Designing a minibinder against type VI secretion system amidase effector protein 4 from Flavobacteriaceae

Target sequence: MVKFIAIWNNHPGFANLCNFANQCAIRMGATFLKSNINMNTFKGVICWTPEHKKCNHVLRAQELADWMLTQPNKFGNASVKRETTHKDYRNKKGLVFFKDGWGAMDHIDIWNGSEMKAGSKDYFSKAKEVWFWELP

Starting binder: MKLNVPYASVYEKGNTVYIAAADPPDFKMSEEDLKELVELFEKGEATIYYQNKKGEKKIVKIKSKKELIETIKEIEKDVKGAHIQIEIKLKQ

Structure prediction before any mutation:
């Protein structure tokens, strides 16, 4: 089972890994690869255009979250909540997916109990759904 | 550069102008943006790489202004979760 501290330390924060405006899935996929998480069963969209093809990035947050649901041996089972806030996740550590925030924005990140590695705790109250994988 | 495409990165690298988006919630070019894109195309060569949310990959080497506009409008119909790269290689 994935350890929280390993993915927290391997996540690049706000680092710019490539020239896309939306990089949350890119950063999380890079985190998993750096953490030696086996992603052979992931079938979502990966970089293929000439500018980005060699970096092999995961591009879609929803696809990554869907794949994580199929991997309870790695991540455990997700909780799903609606109409929640960051206070419901105080002192919990894990992976988080924010589904359909403002203008259908998705976000995927790591939560340490008080802050995200590369996002705002306000996302908890603004997402239509919060998917959370608590990690040891 | 005057292009301002929501949820996309617009940048230059060498002689090439790029408009790139991954997993955007929306992708829509204004009439002003389309006009500027056409002006760039007329000064060079354009190629559009597009993968929609069903995973279908398309590569279009643009041959005319009409094809450029039609391709952009096609992309705008199925934008959420897309992977888009528009390249304009300017002539030296």
């Amino acid at each position: 089972m994935v350890k929280f501290i390993a993915i927290w330390n391997n996540h690049p924060g706000f680092a710019n890994l490539c020239n896309f405006a939306n990089q949350c899935a890119i950063r999380m996929g890079a985190t998993f690869l750096k953490s030696n998480i086996n992603m052979n069963t992931f079938k979502g969209v990966i970089c293929w255009t000439p500018e980005h093809k060699k970096c092999n990035h995961v591009l879609r947050a929803q696809e990554l979250a869907d794949w994580m649901l199929t991997q309870p041996n790695k991540f455990g089972n997700a909780s799903v909540k609606r109409e929640t806030t960051h206070k419901d996740y105080r002192n919990k550590k894990g992976l988080v997916f924010f589904k359909d925030g403002w203008g259908a924005m998705d976000h995927i990140d790591i939560w340490n109990g008080s802050e995200m590695k590369a996002g705002s705790k306000d996302y908890f109250s603004k997402a239509k759904e919060v998917w959370f994988w608590e990690l040891p | 550069m005057k292009l301002n495409v929501p949820y996309a990165s617009v940048y230059e690298k060498g002689n090439t102008v790029y408009i790139a988006a991954a997993d955007p919630p929306d992708f829509k070019m204004s009439e002003e943006d389309l006009k500027e894109l056409v002006e760039l195309f007329e000064k060079g060569e354009a190629t559009i790489y597009y993968q929609n949310k069903k995973g279908e990959k398309k590569i279009v080497k643009i041959k005319s202004k009409k094809e450029l506009i039609e391709t952009i409008k096609e992309i705008e119909k199925d934008v959420k979760g897309a992977h888009i790269q528009i390249e304009i290689k300017l002539k030296q």

The structures and binding effects described here, however believable, are computed predictions and have not been measured.

1. What happens on changing the binder's glutamine 51 to glutamate, in strand 3? Result: Binding is expected to stay about the same, so the starting design remains the running best. Both side chains lie against the target's Val45 and Trp48 and hydrogen-bond to Trp48. Glutamate has nearly the shape of glutamine and can also accept a hydrogen bond, which probably explains the tolerance.

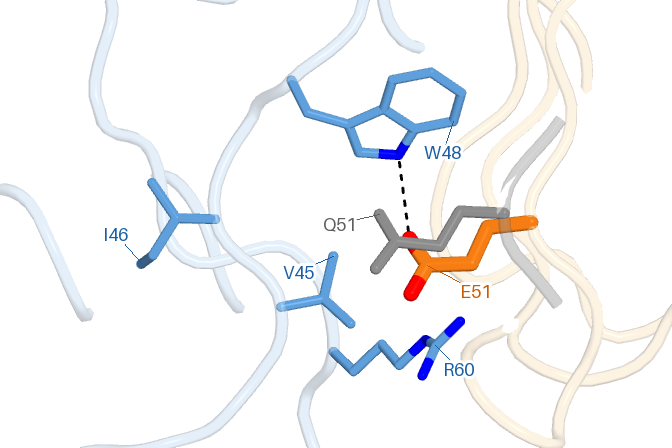
Glutamine 51 to glutamate near target Val45 and Trp48, with the old side chain gray, the new one orange and target residues blue. The close-ups each come from a single predicted structure, whose polar contacts are dashed; some don't hold up in repeat predictions, and the text doesn't count them.

2. How does the binder fare with lysine 13 to methionine in strand 1, plus glutamine 51 to aspartate? Result: The pair is expected to hurt and is dropped. No reliable bound arrangement emerges. Methionine cannot form Lys13's salt bridge to the target's Glu51, and the shorter aspartate may not reach target Trp48, but neither edit can be blamed alone.

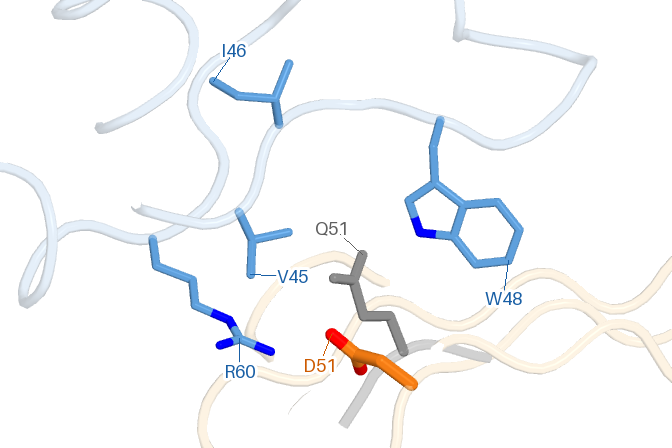
Glutamine 51 to aspartate, overlaid on the earlier design's pose, near target Val45 and Trp48.

3. What about lysine 57 to arginine, in a binder loop? Result: No real change is expected, and lysine stays. Both long, positive side chains rest against the target's Trp48, so they appear to do the same job.

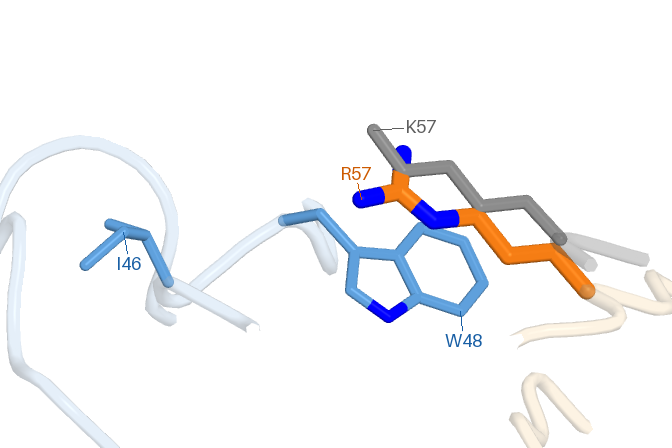
Lysine 57 to arginine beside target Ile46 and Trp48.

4. What follows from alanine 22 to glutamate in binder strand 2, together with glycine 81 to phenylalanine in a loop? Result: These edits are expected to hurt badly and are discarded. Ala22 sits against the target's Phe20 and Leu59, while Gly81's backbone hydrogen-bonds to target Arg60. With both enlarged, the binder's placement is uncertain. Crowding at either site, or a charge against hydrophobic residues, could be responsible.

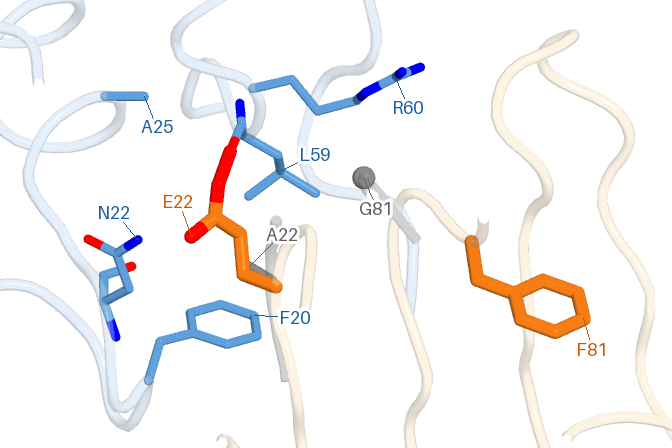
Alanine 22 to glutamate and glycine 81 to phenylalanine, with target Phe20, Leu59 and Arg60.

5. What does histidine 83 to isoleucine do in binder strand 5? Result: It is expected to help, and this design becomes the running best. Histidine touches the target's Phe20, Cys47, Thr49 and Leu59, whereas isoleucine meets Val45 and Leu59. A compact, nonpolar side chain that favors strands plausibly suits this hydrophobic patch. Elsewhere, binder Tyr18 gains a hydrogen bond to target Glu51, binder Lys80 loses one to target Ala104, and binder Asp23 lies near the similarly charged target Asp106.

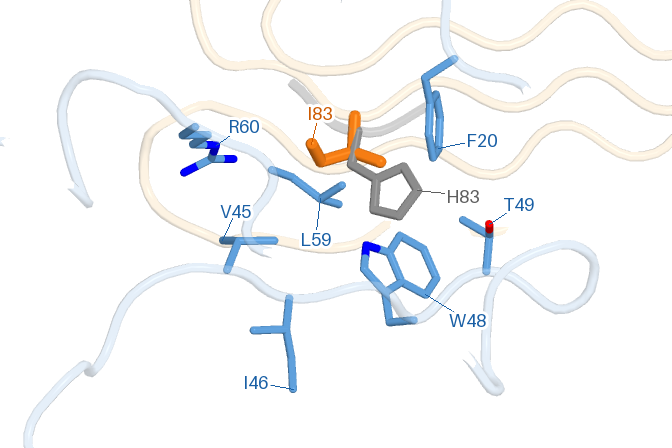
Histidine 83 to isoleucine among target Phe20, Val45, Thr49 and Leu59.

6. With Ile83 in the binder, what comes of glutamine 51 to glutamate? Result: The expected effect is again neutral, so glutamine stays. Glutamate gives up the target's Val45, and binder Lys53 loses its backbone bond to target Arg60. The packing and hydrogen bond with target Trp48 survive, suggesting that these matter more.

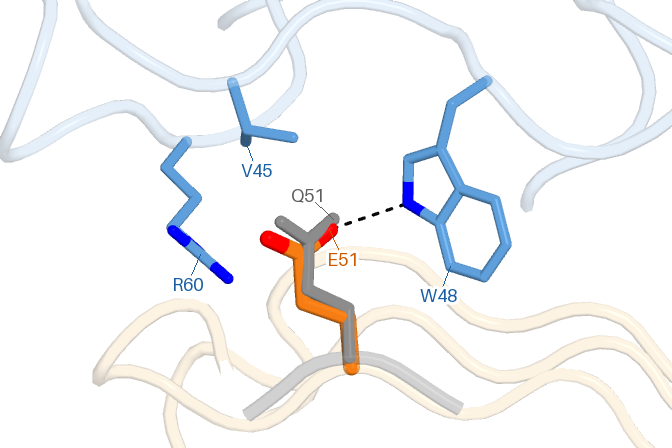
Glutamine 51 to glutamate with target Val45, Trp48 and Arg60.

7. How does the binder respond to tyrosine 49 to glutamine, in strand 3? Result: The edit is expected to hurt greatly and is rejected. Tyrosine spans the target's Trp48, Thr49 and Pro50, while glutamine reaches only Trp48. The binder's Lys13 and Tyr18 also lose their bonds to target Glu51, although Tyr11 gains one. Reduced coverage of this target loop may unsettle neighboring contacts.

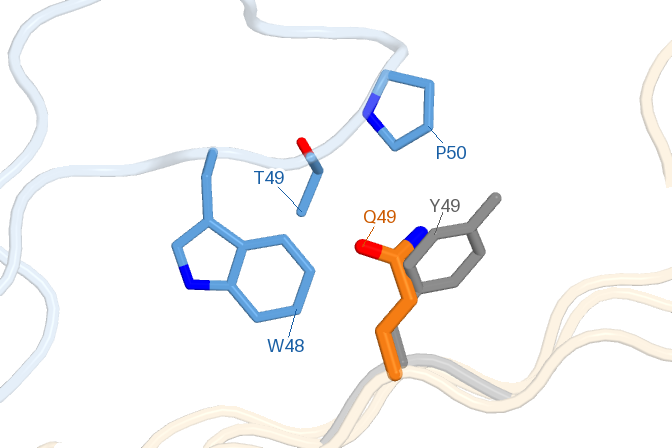
Tyrosine 49 to glutamine beside target Trp48, Thr49 and Pro50.

8. What happens with the binder's isoleucine 83 to leucine? Result: This is expected to hurt substantially, so isoleucine remains. Leucine keeps the target's Leu59 but trades Val45 for Phe20, Trp48 and Thr49, and binder Asp23 loses its hydrogen bond to the backbone of target Ala61. The two side chains are isomers, so the likely cause is shape: leucine branches farther from the backbone.

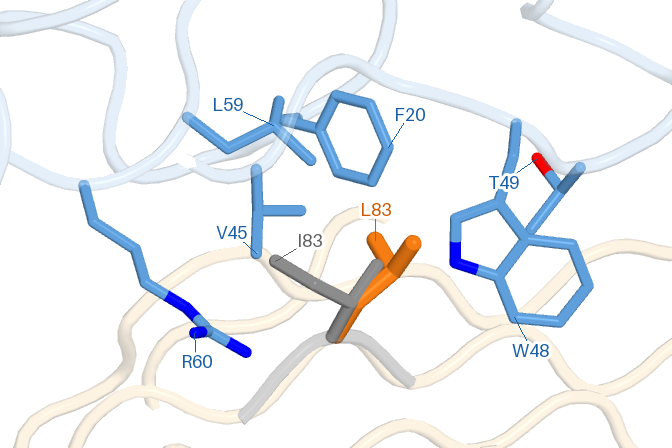
Isoleucine 83 to leucine among target Phe20, Val45, Trp48 and Leu59.

9. What is the effect of the binder's lysine 13 to asparagine? Result: Little difference is expected, and the running best is unchanged. Lysine forms a salt bridge with the target's Glu51, which the short, neutral asparagine only grazes. That bridge therefore seems dispensable.

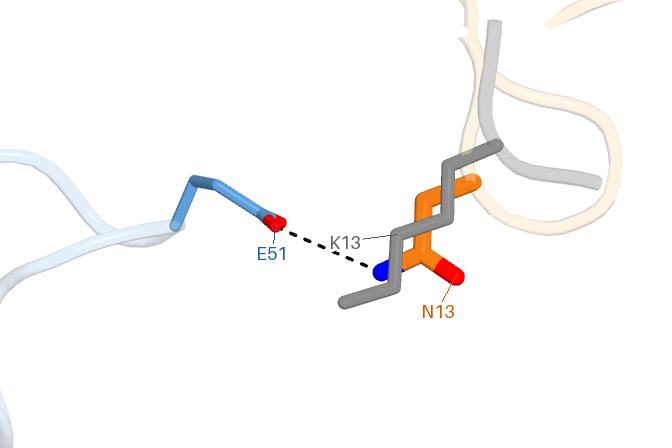
Lysine 13 to asparagine near target Glu51.

10. How do asparagine 52 to leucine, in a binder loop, and isoleucine 59 to lysine, in strand 4, fare together? Result: They are expected to help, and both enter the running best. Leu52 keeps the backbone hydrogen bond to the target's Arg60, while Lys59 gives up isoleucine's contact with target Trp48. Binder Gln85 now touches target Glu51, but binder Tyr49, Gln51 and Lys53 each lose a contact. These changes do not explain the gain, and neither edit can take sole credit.

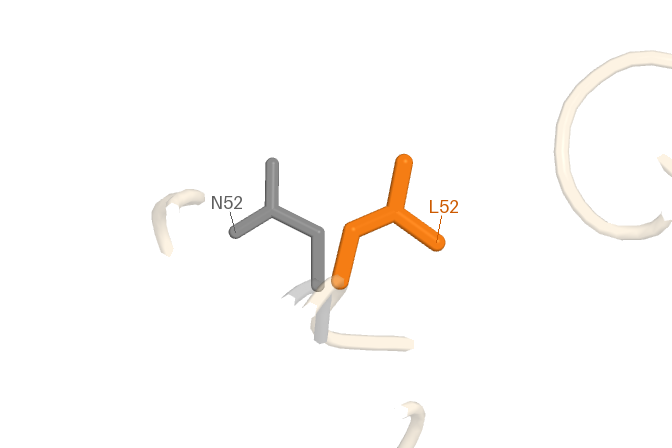
Asparagine 52 to leucine, with no target residue near enough to be drawn.

11. What about the binder's tyrosine 49 to isoleucine? Result: The swap is expected to hurt and is not kept. Tyrosine now covers the target's Trp48 and Pro50, but isoleucine reaches only Trp48, and binder Gln85 slips away from target Glu51. A hydrophobic side chain alone is apparently insufficient.

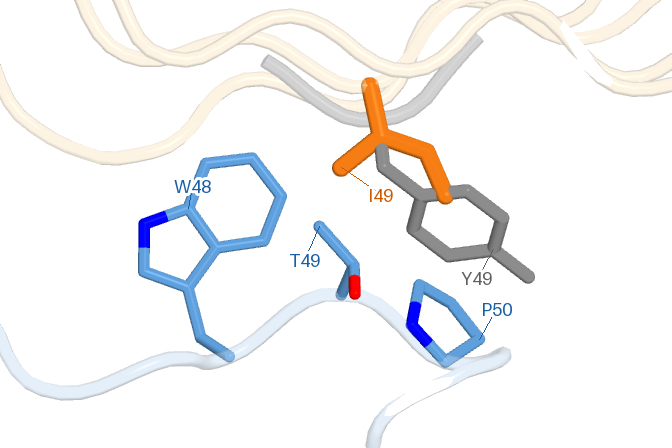
Tyrosine 49 to isoleucine beside target Trp48 and Pro50.

12. What follows from proline 25 to glutamate in a binder loop, with glutamate 87 to aspartate in strand 5? Result: Together they are expected to hurt severely, and both are dropped. Position 25 still meets the target's Met105, while position 87 loses its faint contact with target Pro50. Binder Leu52, Lys80 and Gln85 lose links to target Arg60, Asp100 and Glu51, respectively. Removing proline may loosen the loop, though the edits' effects cannot be separated.

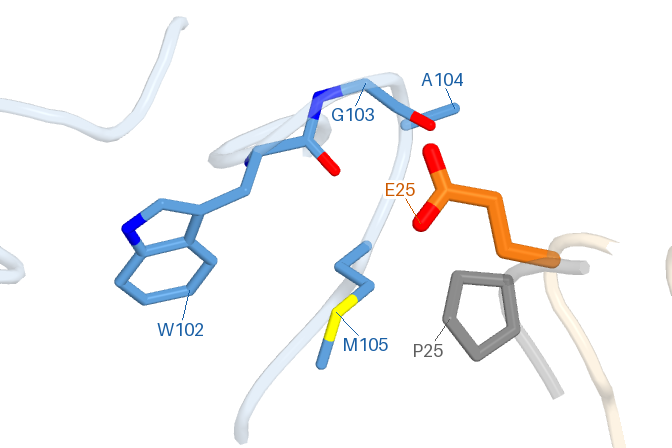
Proline 25 to glutamate near target Ala104 and Met105.

13. How does the binder do with isoleucine 83 to leucine and glutamine 85 to methionine, both in strand 5? Result: This combination is expected to hurt, leaving the running best in place. Leucine again trades the target's Val45 for Phe20, Trp48 and Thr49. Methionine touches target Thr49 and Pro50 but loses glutamine's hydrogen bond to Thr49 and contact with Glu51. Design 8 makes leucine a suspect, while methionine's own effect is unknown.

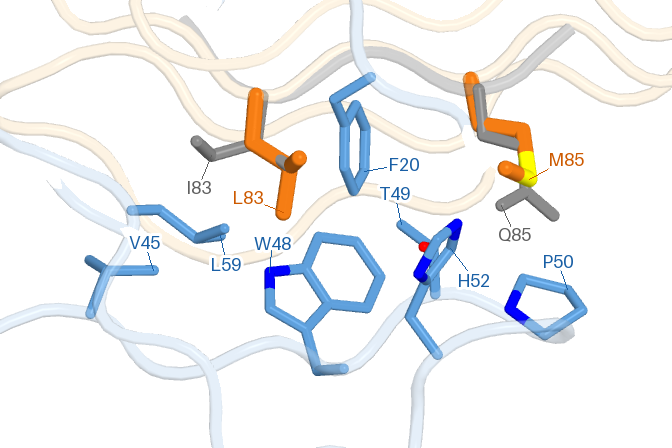
Isoleucine 83 to leucine and glutamine 85 to methionine, with target Trp48, Thr49, Pro50 and Leu59.

14. What does the binder's tyrosine 49 to asparagine do? Result: Binding is expected to hold roughly steady, and tyrosine stays. Asparagine preserves contact with the target's Trp48 and Pro50, and binder Gln85 gains a hydrogen bond to the backbone of target Glu51. Since glutamine and isoleucine both lose Pro50, touching it may matter more than having a ring.

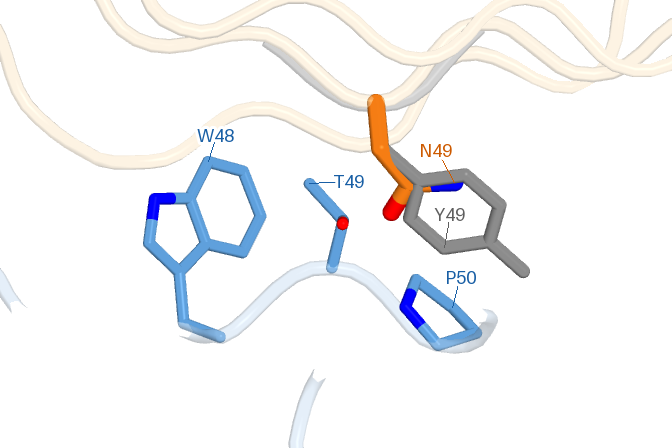
Tyrosine 49 to asparagine beside target Trp48 and Pro50.

15. What comes of the binder's isoleucine 83 to glutamine? Result: It is expected to hurt heavily and is set aside. Glutamine keeps the target's Leu59, loses Val45, meets Phe20 and Trp48, and hydrogen-bonds to Trp48. That bond probably cannot repay burying a polar group, and glutamine, like histidine and leucine, lacks isoleucine's branching next to the backbone.

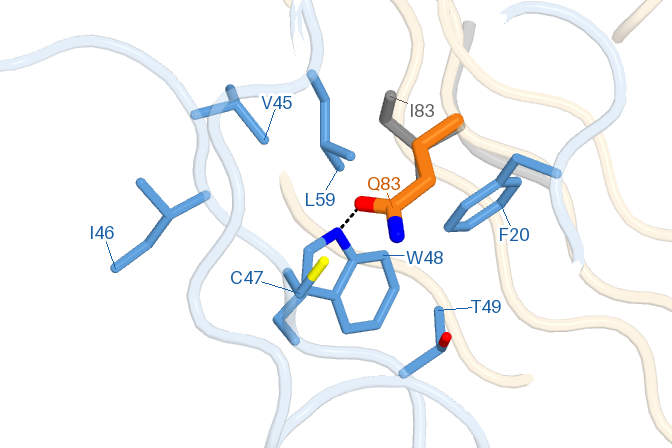
Glutamine in place of isoleucine 83 among target Phe20, Val45, Trp48 and Leu59.

16. What happens with aspartate 23 to arginine, in a binder loop? Result: The charge reversal is expected to hurt sharply, so aspartate remains. Arginine turns a possible repulsion from the target's Asp106 into a salt bridge and keeps contact with target Asn22 and Arg60. However, it bonds to the backbone of target Leu59 instead of Ala61. Binder Lys80 loses its own bridge to Asp106, and binder Ser9 and Ala22 lose hydrophobic contacts. Aspartate's short reach to the target backbone seems worth more than the new charge pair.

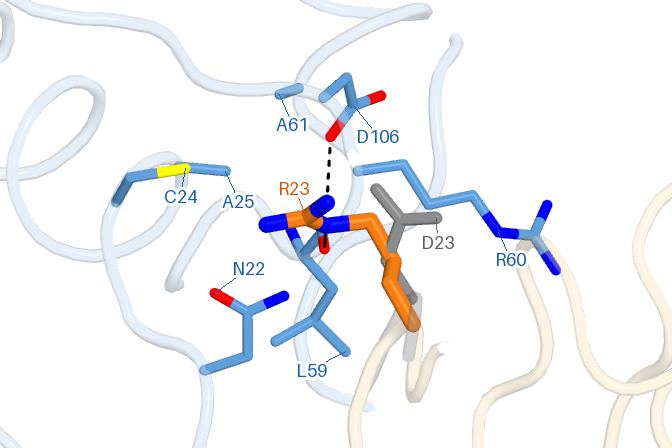
Aspartate 23 to arginine with target Asn22, Leu59, Arg60, Ala61 and Asp106.

17. How does alanine 20 to glutamate fare in binder strand 2? Result: The edit is expected to help and joins the running best. Glutamate keeps alanine's contact with the target's Phe20 and extends to touch and hydrogen-bond with target His52. Its carbon chain can lie against the aromatic ring while its tip finds a polar partner, a plausible source of the gain. Binder Gln85 also bonds to the backbone of target Glu51, while binder Ser9 leaves Phe20.

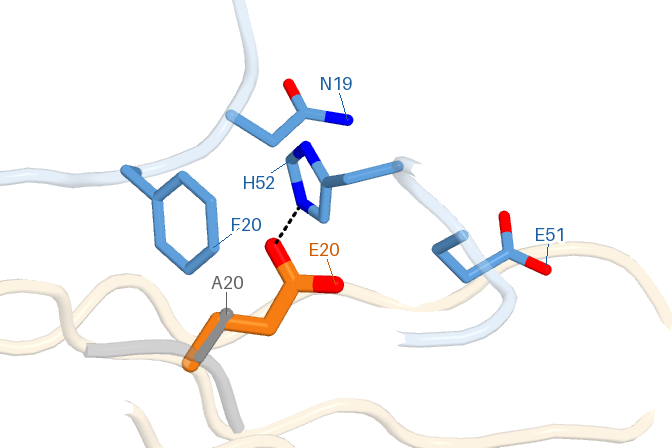
Alanine 20 to glutamate beside target Phe20 and His52.

18. What about the binder's alanine 22 to methionine? Result: This is expected to hurt a great deal and is rejected. Alanine nestles against the target's Phe20 and Leu59, whereas the methionine design has no dependable binding orientation. Methionine is nonpolar too, so lack of room is the likely explanation.

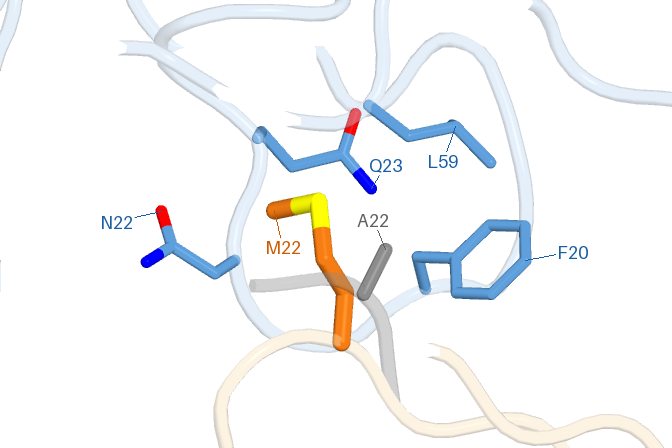
Alanine 22 to methionine near target Phe20 and Leu59.

The overall best is design 17, which carries Glu20, Leu52, Lys59 and Ile83. Its interface is confidently modelled, and it is predicted to bind far better than the starting design.

Its sequence: MKLNVPYASVYEKGNTVYIEAADPPDFKMSEEDLKELVELFEKGEATIYYQLKKGEKKKVKIKSKKELIETIKEIEKDVKGAIIQIEIKLKQ

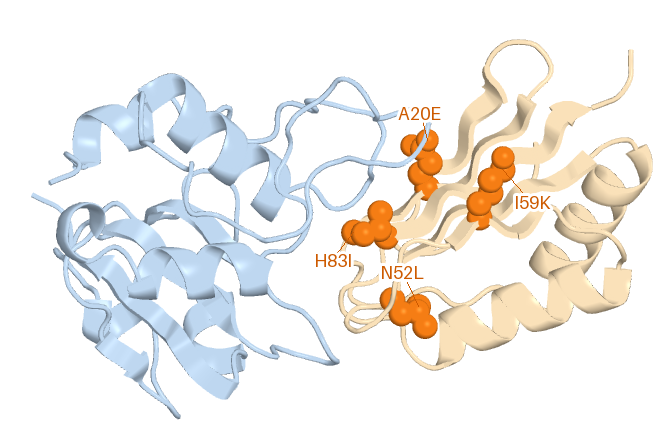
The whole final complex, with the target pale blue, the binder pale orange and side chains that differ from the start as orange spheres.

Against the target's hydrophobic Phe20 and Leu59, the predictions favor a small alanine at binder position 22 and isoleucine at 83. They favor glutamate at 20 to reach target His52, and aspartate at 23 to bond to the backbone of target Ala61. Along the target's Trp48 to Glu51, they favor a residue at binder 49 that touches both Trp48 and Pro50, such as tyrosine or asparagine, and glutamine or glutamate at 51 to bond to Trp48. Binder Pro25, Gly81 and Gln85 and the Leu52 and Lys59 pair are sensible to keep, though none is tested alone. Binder positions 13 and 57 tolerate the single swaps tried.

The predictions disfavor bulk at binder 22, arginine at 23, glutamine or isoleucine at 49, and leucine or glutamine at 83. Throughout, they reward a side chain's fit more consistently than an extra contact or salt bridge.